# Editing a nanobody against 2-phosphoglycerate kinase

The target is a 2-phosphoglycerate kinase from Candidatus Kaiserbacteria, or possibly one domain of it. The nanobody's site is mostly helical, with adjoining loops, and mixes charged side chains with nonpolar ones.

Target sequence: MYPNVQKYNKMWSQGKIDRPLVVLIGGYAGTGKSTLAKQLLDQFPFTNILQTAVLRAILRMFISREKNPFLYVHTYDLPIIDVGERTVSLYDRYRAQVEPIAMSINKIVEFAGTEKQQRIIEGAHVLPEFLHIEPSVIPVEIYLKVSDVDLHKRTIAGPTHNRTLSTRQFKTARAIHDQIIKDAKSMGKEVYEIDEAYSKAMRYIDISLERYFDLEIHLADFFGALADVYRIDTSEARGA

Starting nanobody: EVQLVESGGGLVQAGGSLRLSCVASGITISDHYMAWYRQPPGNERDWVATIFTDGSKYADSVKGRFTVSRDNAKNTLYLQMNSLEPEDTATYYCWDYRSAIWGQGTLVTVSS

Predicted complex (target, then binder):
């Protein structure tokens, strides 16, 4: 059903391709990111799932509350952080929390490229405006939403998260959820509902791999033609 | 304590160029992700460009025409705007992600 996924996995296992697939799953809490990531583990040789909440926890070891108070609250408590008399929107506070986490995400993706490691990274801190992905990986960005508010209330409070949000906290969660999705759509990113996420993600990965294979063939033809015209030995550029 | 001050806006003919400046105090801009946003009259604020520590990213509508850069010695962020179109008319804002601070904005008007 996914011929380019099958081809990529085969070539990867044979050592014939060394540009790793990196899947980045964004969207707010309760949108099914962890479920999608676990389903993808069954289809690819990922060794683990990196949850961005872990990065937030690690960063608090190095960045004090005084230097970045936004790192020290859960996202649904961002409105209660005292910023003095400045007018700072909820989403701007969220982006202030995300910025150092996004620096870590970008470096982890860079590291995946140099280490030839396929990765899944999932979390609410995967925002399209913060990602700048080096060409050393095959990146796939997927953003998840829950349009049904009553469903989201249940999924955000589910057993995986083990929490109950007040009415105010849930309104905050919905506002952040909606703005993430608005931004992702405005930047042309793939946005899927929780119930269709797996099938659409697999199709999008397959298409992304097809585009990568098409690009590699085109580049090989171009460099071969260039080498013929100018007598360039391309084997030395590859360490042959 | 963090302050961002934009300048360089004005009236320009379509096809022309402008460079906006954002002078920062209270932060070291080389350590931060920063951005330019714009707000067209009567509209919501739109993302224009983000500068990372080692790269930049642009909205599709400005790609190839606008360039974000910084001068670390002057602690100043720039937006070079070329091939300006009337649709680029807006108040342009400098944004520091980490401090959640906006500048006051500088108005750019592009006339046909």
């Amino acid at each position: 059903m996914y011929p380019n996924v099958q081809k990529y996995n085969k070539m990867w296992s044979q050592g014939k391709i060394d540009r790793p697939l990196v899947v980045l799953i964004g969207g707010y809490a309760g949108t099914g990111k962890s479920t999608l990531a676990k389903q993808l583990l069954d289809q690819f040789p990922f060794t683990n799932i990196l949850q961005t909440a872990v990065l937030r926890a690690i960063l608090r070891m190095f960045i004090s509350r005084e230097k970045n108070p936004f790192l020290y609250v859960h996202t649904y408590d961002l409105p209660i952080i005292d910023v003095g008399e400045r007018t700072v929107s909820l989403y701007d506070r969220y982006r202030a929390q995300v910025e150092p986490i996004a620096m870590s995400i970008n470096k982890i993706v860079e590291f995946a490229g140099t280490e030839k490691q396929q990765r899944i990274i999932e979390g609410a801190h995967v925002l399209p405006e913060f990602l700048h992905i080096e060409p050393s990986v095959i990146p796939v960005e997927i953003y998840l939403k829950v349009s049904d508010v009553d469903l989201h209330k249940r999924t955000i409070a589910g057993p995986t998260h083990n929490r109950t949000l007040s009415t105010r906290q849930f309104k905050t969660a919905r506002a952040i959820h909606d703005q993430i999705i608005k931004d992702a759509k405005s930047m042309g990113k793939e946005v899927y509902e929780i119930d269709e996420a797996y099938s659409k993600a697999m199709r999008y990965i397959d298409i992304s791999l097809e585009r990568y294979f098409d690009l590699e063939i085109h580049l090989a033809d171009f460099f071969g033609a260039l080498a013929d015209v100018y007598r360039i030995d391309t084997s030395e550029a590859r360490g042959a | 304590e963090v302050q961002l001050v934009e300048s360089g806006g004005g009236l320009v003919q379509a096809g022309g160029s402008l460079r906006l400046s954002c002078v920062a105090s209270g932060i070291t801009i080389s350590d931060h992700y920063m951005a330019w946003y714009r707000q067209p009259p009567g509209n919501e604020r739109d993302w224009v460009a983000t500068i990372f520590t080692d790269g930049s990213k642009y909205a599709d509508s400005v790609k190839g025409r606008f360039t974000v850069s910084r001068d670390n010695a002057k602690n100043t962020l720039y937006l070079q705007m070329n091939s300006l179109e009337p649709e680029d008319t807006a108040t342009y804002y400098c944004w520091d992600y980490r401090s959640a601070i906006w500048g006051q904005g500088t108005l750019v008007t592009v006339s046909s």

Numbering is sequential along each chain and follows no antibody scheme. On the target, a helical stretch presents D92, R95, E99, A102, M103 and N106, and a second segment runs from P128 to H132. Target F70, R86, K182 and M187 also meet the nanobody, which uses all three CDRs and part of its framework.

All structures and outcomes here are computed predictions that no measurement has verified. Each step makes one edit to the parent, the best design so far, and is compared with it.

## Step 1: R98N

R98N, in CDR3, ranks far worse than the parent. The arginine lies against target E99 and forms a salt bridge with it; with asparagine, the model cannot place the nanobody reliably. A short, neutral amide probably replaces neither the reach nor the charge.

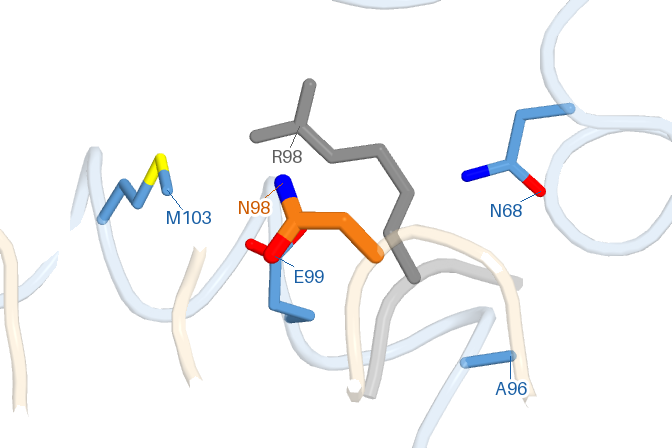
R98N laid onto the parent's pose, with the old side chain gray, the new one orange, and target N68, A96, E99 and M103 blue. The close-ups each come from a single predicted structure, whose polar contacts are dashed; only those that persist from model to model count as bonds in the text.

## Step 2: Y33N

In CDR1, Y33N is predicted to be very damaging. The tyrosine rests on target E99, A102, M103 and F130 and hydrogen-bonds to N106, while its backbone bonds to E99. The variant has no dependable pose, plausibly because asparagine, though still able to hydrogen-bond, cannot cover this largely nonpolar patch.

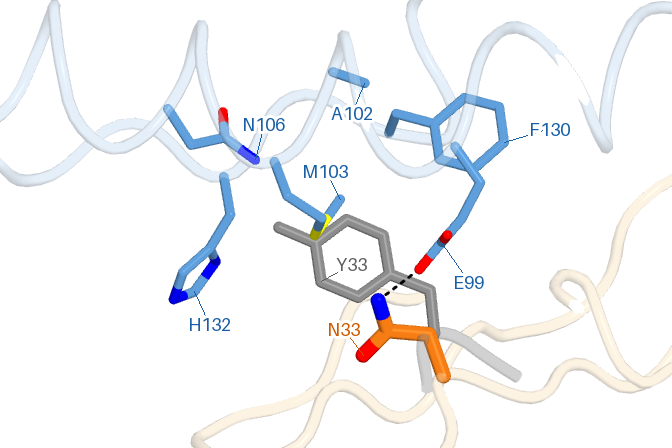
Y33N with target E99, A102, M103, N106, F130 and H132.

## Step 3: D31Y

D31Y, also in CDR1, is expected to hurt badly. The aspartate only grazes target E99 and M103, yet tyrosine leaves the arrangement of the complex uncertain. Such faint contacts do not explain so large a loss.

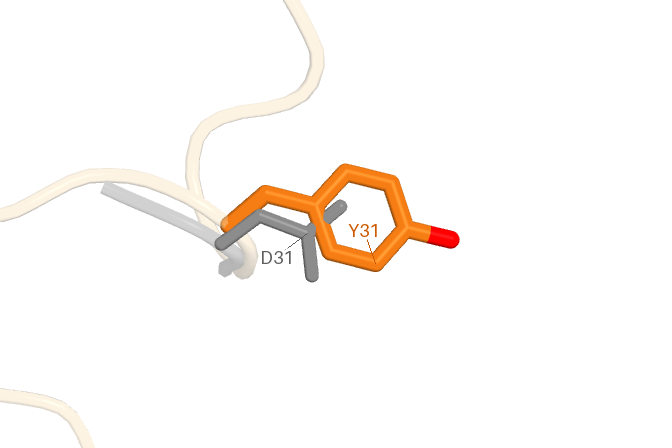
D31Y laid onto the parent's pose, with no target residue near enough to draw.

## Step 4: R98A

R98A is predicted to destabilize the complex greatly. Alanine merely brushes target N68, F70, A96 and E99, and the salt bridge to E99 is gone. Nearby, binder A100 loses its backbone hydrogen bond to target R86. Together with R98N, this suggests that the position needs a long, positively charged side chain.

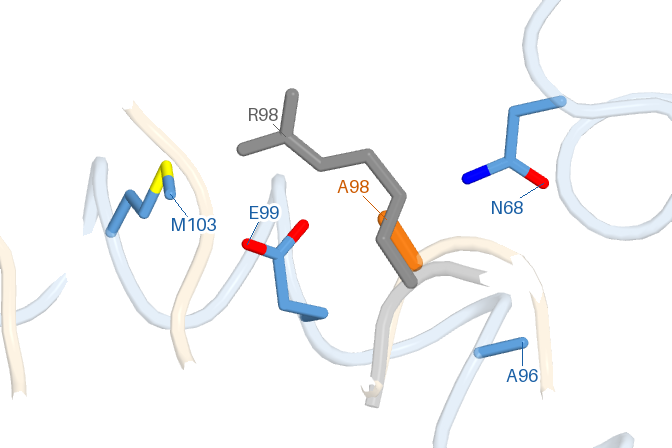
R98A beside target N68, A96, E99 and M103.

## Step 5: F52T

With F52T, in CDR2, the nanobody is predicted to bind much worse. The phenylalanine sits against the rings of target F130 and H132, whereas the variant finds no convincing placement. Threonine is short and branched, and probably cannot reach across that aromatic surface.

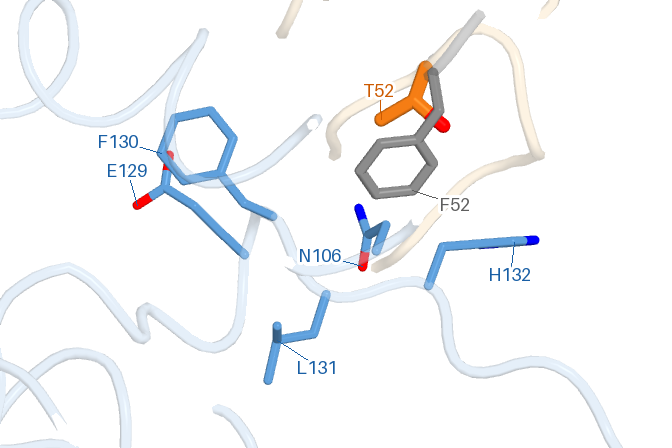
F52T with target N106 and E129 through H132.

## Step 6: I101Y

I101Y, in CDR3, ranks better and is carried forward. Tyrosine leans on target R86, as isoleucine does, and framework residue W47 gains contact with target E129. A flat ring may suit arginine's planar, charged tip better than a branched aliphatic group, although the benefit could also come from the adjustment at W47.

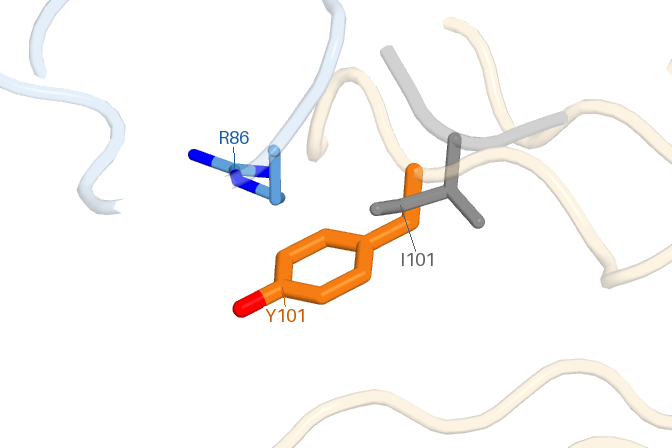
I101Y next to target R86.

## Step 7: F52S

F52S ranks far below the new parent. It removes the ring that meets target F130 and H132, and no trustworthy complex emerges. Serine offers even less nonpolar surface than threonine, so lost packing is again the likely cause.

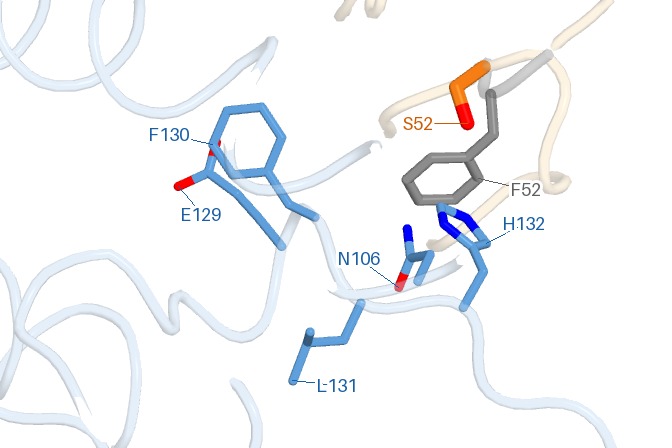
F52S with target N106 and E129 through H132.

## Step 8: Y58A

Y58A, in CDR2, is predicted to be advantageous and joins I101Y in the parent. Neither tyrosine nor alanine keeps a consistent contact with the target, but binder T50 gains a hydrogen bond to the backbone of target E129. The effect therefore looks indirect: removing a bulky side chain may let CDR2 settle more favorably.

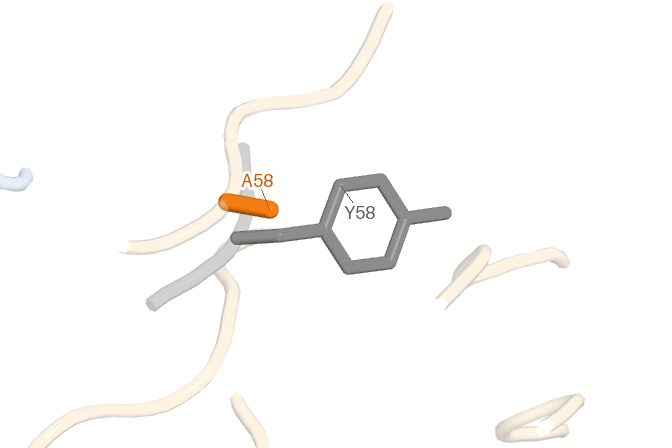
Y58A, with no target residue close enough to show.

## Step 9: Y33I

Y33I is expected to hurt severely. The parent's tyrosine spans target E99, A102, M103 and F130, but with isoleucine the docking becomes uncertain. Hydrophobic character alone seems insufficient, since isoleucine has neither a flat ring nor a polar group for target N106.

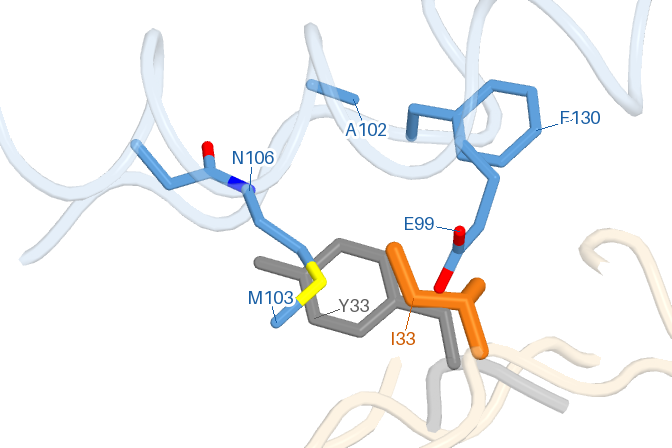
Y33I among target E99, A102, M103, N106 and F130.

## Step 10: Y97K

The CDR3 edit Y97K is predicted to be strongly destabilizing. Tyrosine bridges the two main segments of the site, contacting target R95, E99, E129 and F130 and hydrogen-bonding to E129. Lysine might seem suited to the glutamates, but it yields no reliable pose. It probably sacrifices the ring's packing and may bring positive charge too near target R95.

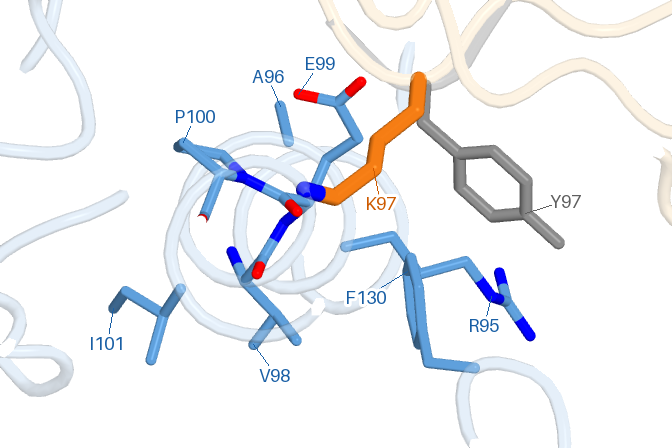
Y97K laid onto the parent's pose, with target residues including R95, E99 and F130.

## Step 11: A100Y

A100Y, further along CDR3, ranks much worse. The alanine's methyl group rests against target F70, and the tyrosine variant cannot be positioned with confidence. Crowding is a reasonable guess, since a spot that fits a methyl may have no room for a ring.

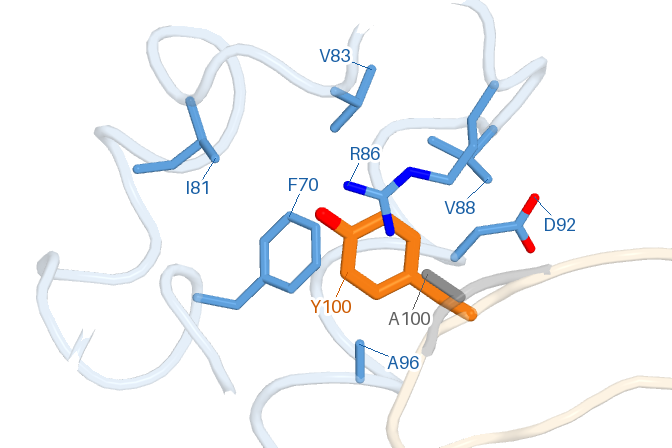
A100Y laid onto the parent's pose, with target residues including F70, R86, V88 and D92.

## Step 12: W95K

W95K, at the start of CDR3, is expected to help and is kept. Tryptophan lies against target V88 and D92, while lysine forms a salt bridge with D92. Binder A100 also shifts its contact from target F70 to D92. Pairing the carboxylate appears to outweigh both the lost ring and the lysine's proximity to the positive charge of target R95.

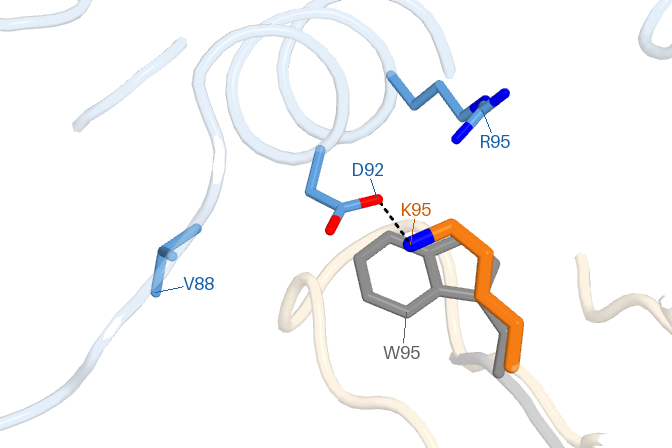
W95K with target V88, D92 and R95.

## Step 13: F52Q

F52Q is predicted to be highly damaging. In this parent the phenylalanine touches target L131 as well as F130 and H132, and glutamine gives no well-defined complex. Glutamine is longer than serine or threonine, so length alone seems not to replace a broad, nonpolar ring.

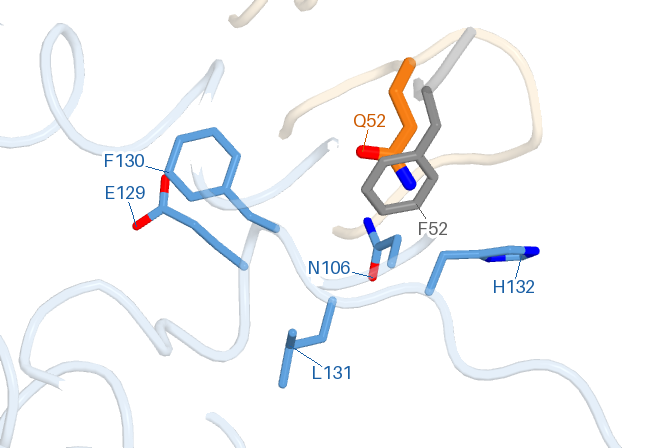
F52Q with target N106 and E129 through H132.

## Step 14: Y33W

The Y33W variant is predicted to bind far worse. Tryptophan still covers target E99, A102, M103 and F130, but the hydrogen bonds to N106 and E99 disappear. Elsewhere, binder Y37 loses its hydrogen bond to target R95, binder T50 its bond to the target E129 backbone, and binder F52 its contact with target L131. The larger ring may shift the whole nanobody. With asparagine and isoleucine also faring badly, tyrosine's particular size, shape and hydroxyl seem to matter together.

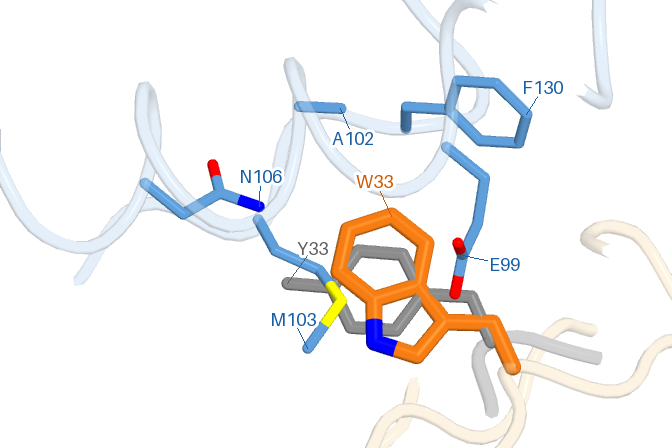
Y33W among target E99, A102, M103, N106 and F130.

## The design with Y58A, W95K and I101Y

The best design carries Y58A, W95K and I101Y. It ranks far better than the start, and its interface is predicted with confidence.

Final sequence: EVQLVESGGGLVQAGGSLRLSCVASGITISDHYMAWYRQPPGNERDWVATIFTDGSKAADSVKGRFTVSRDNAKNTLYLQMNSLEPEDTATYYCKDYRSAYWGQGTLVTVSS

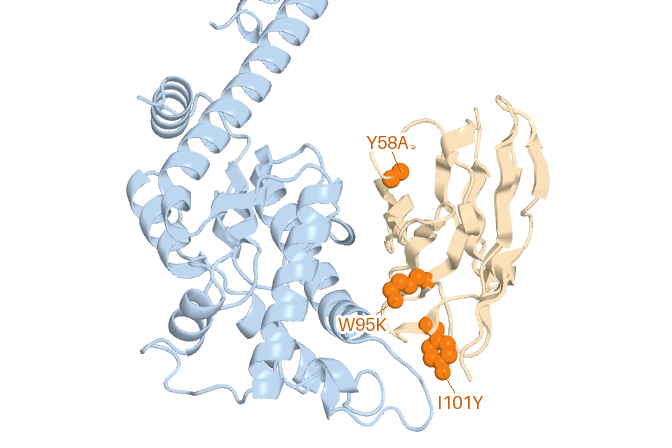
The whole final complex, with the target pale blue, the nanobody pale orange and the changed side chains as orange spheres.

## What this target wants from a binder

The predictions favor an aromatic core around target F130. Binder Y33 covers the helix and bonds to target N106, binder F52 lies along target F130 to H132, and binder Y97 links the helix to target E129. Every replacement tried at these positions ranks far worse.

Around that core, they favor long, positive side chains opposite the helix's acids: binder R98 for target E99, and binder K95 for target D92. They also prefer tyrosine to isoleucine at binder position 101, against target R86, and alanine to tyrosine at 58 and 100. Binder Y37, E44, W47, T50, K57 and W102 add modelled contacts, though no edit tests their importance.

The predictions argue against small or polar substitutes for the core rings, isoleucine or tryptophan at binder position 33, a short neutral residue at 98, and tyrosine at 31, even though that position scarcely meets the target.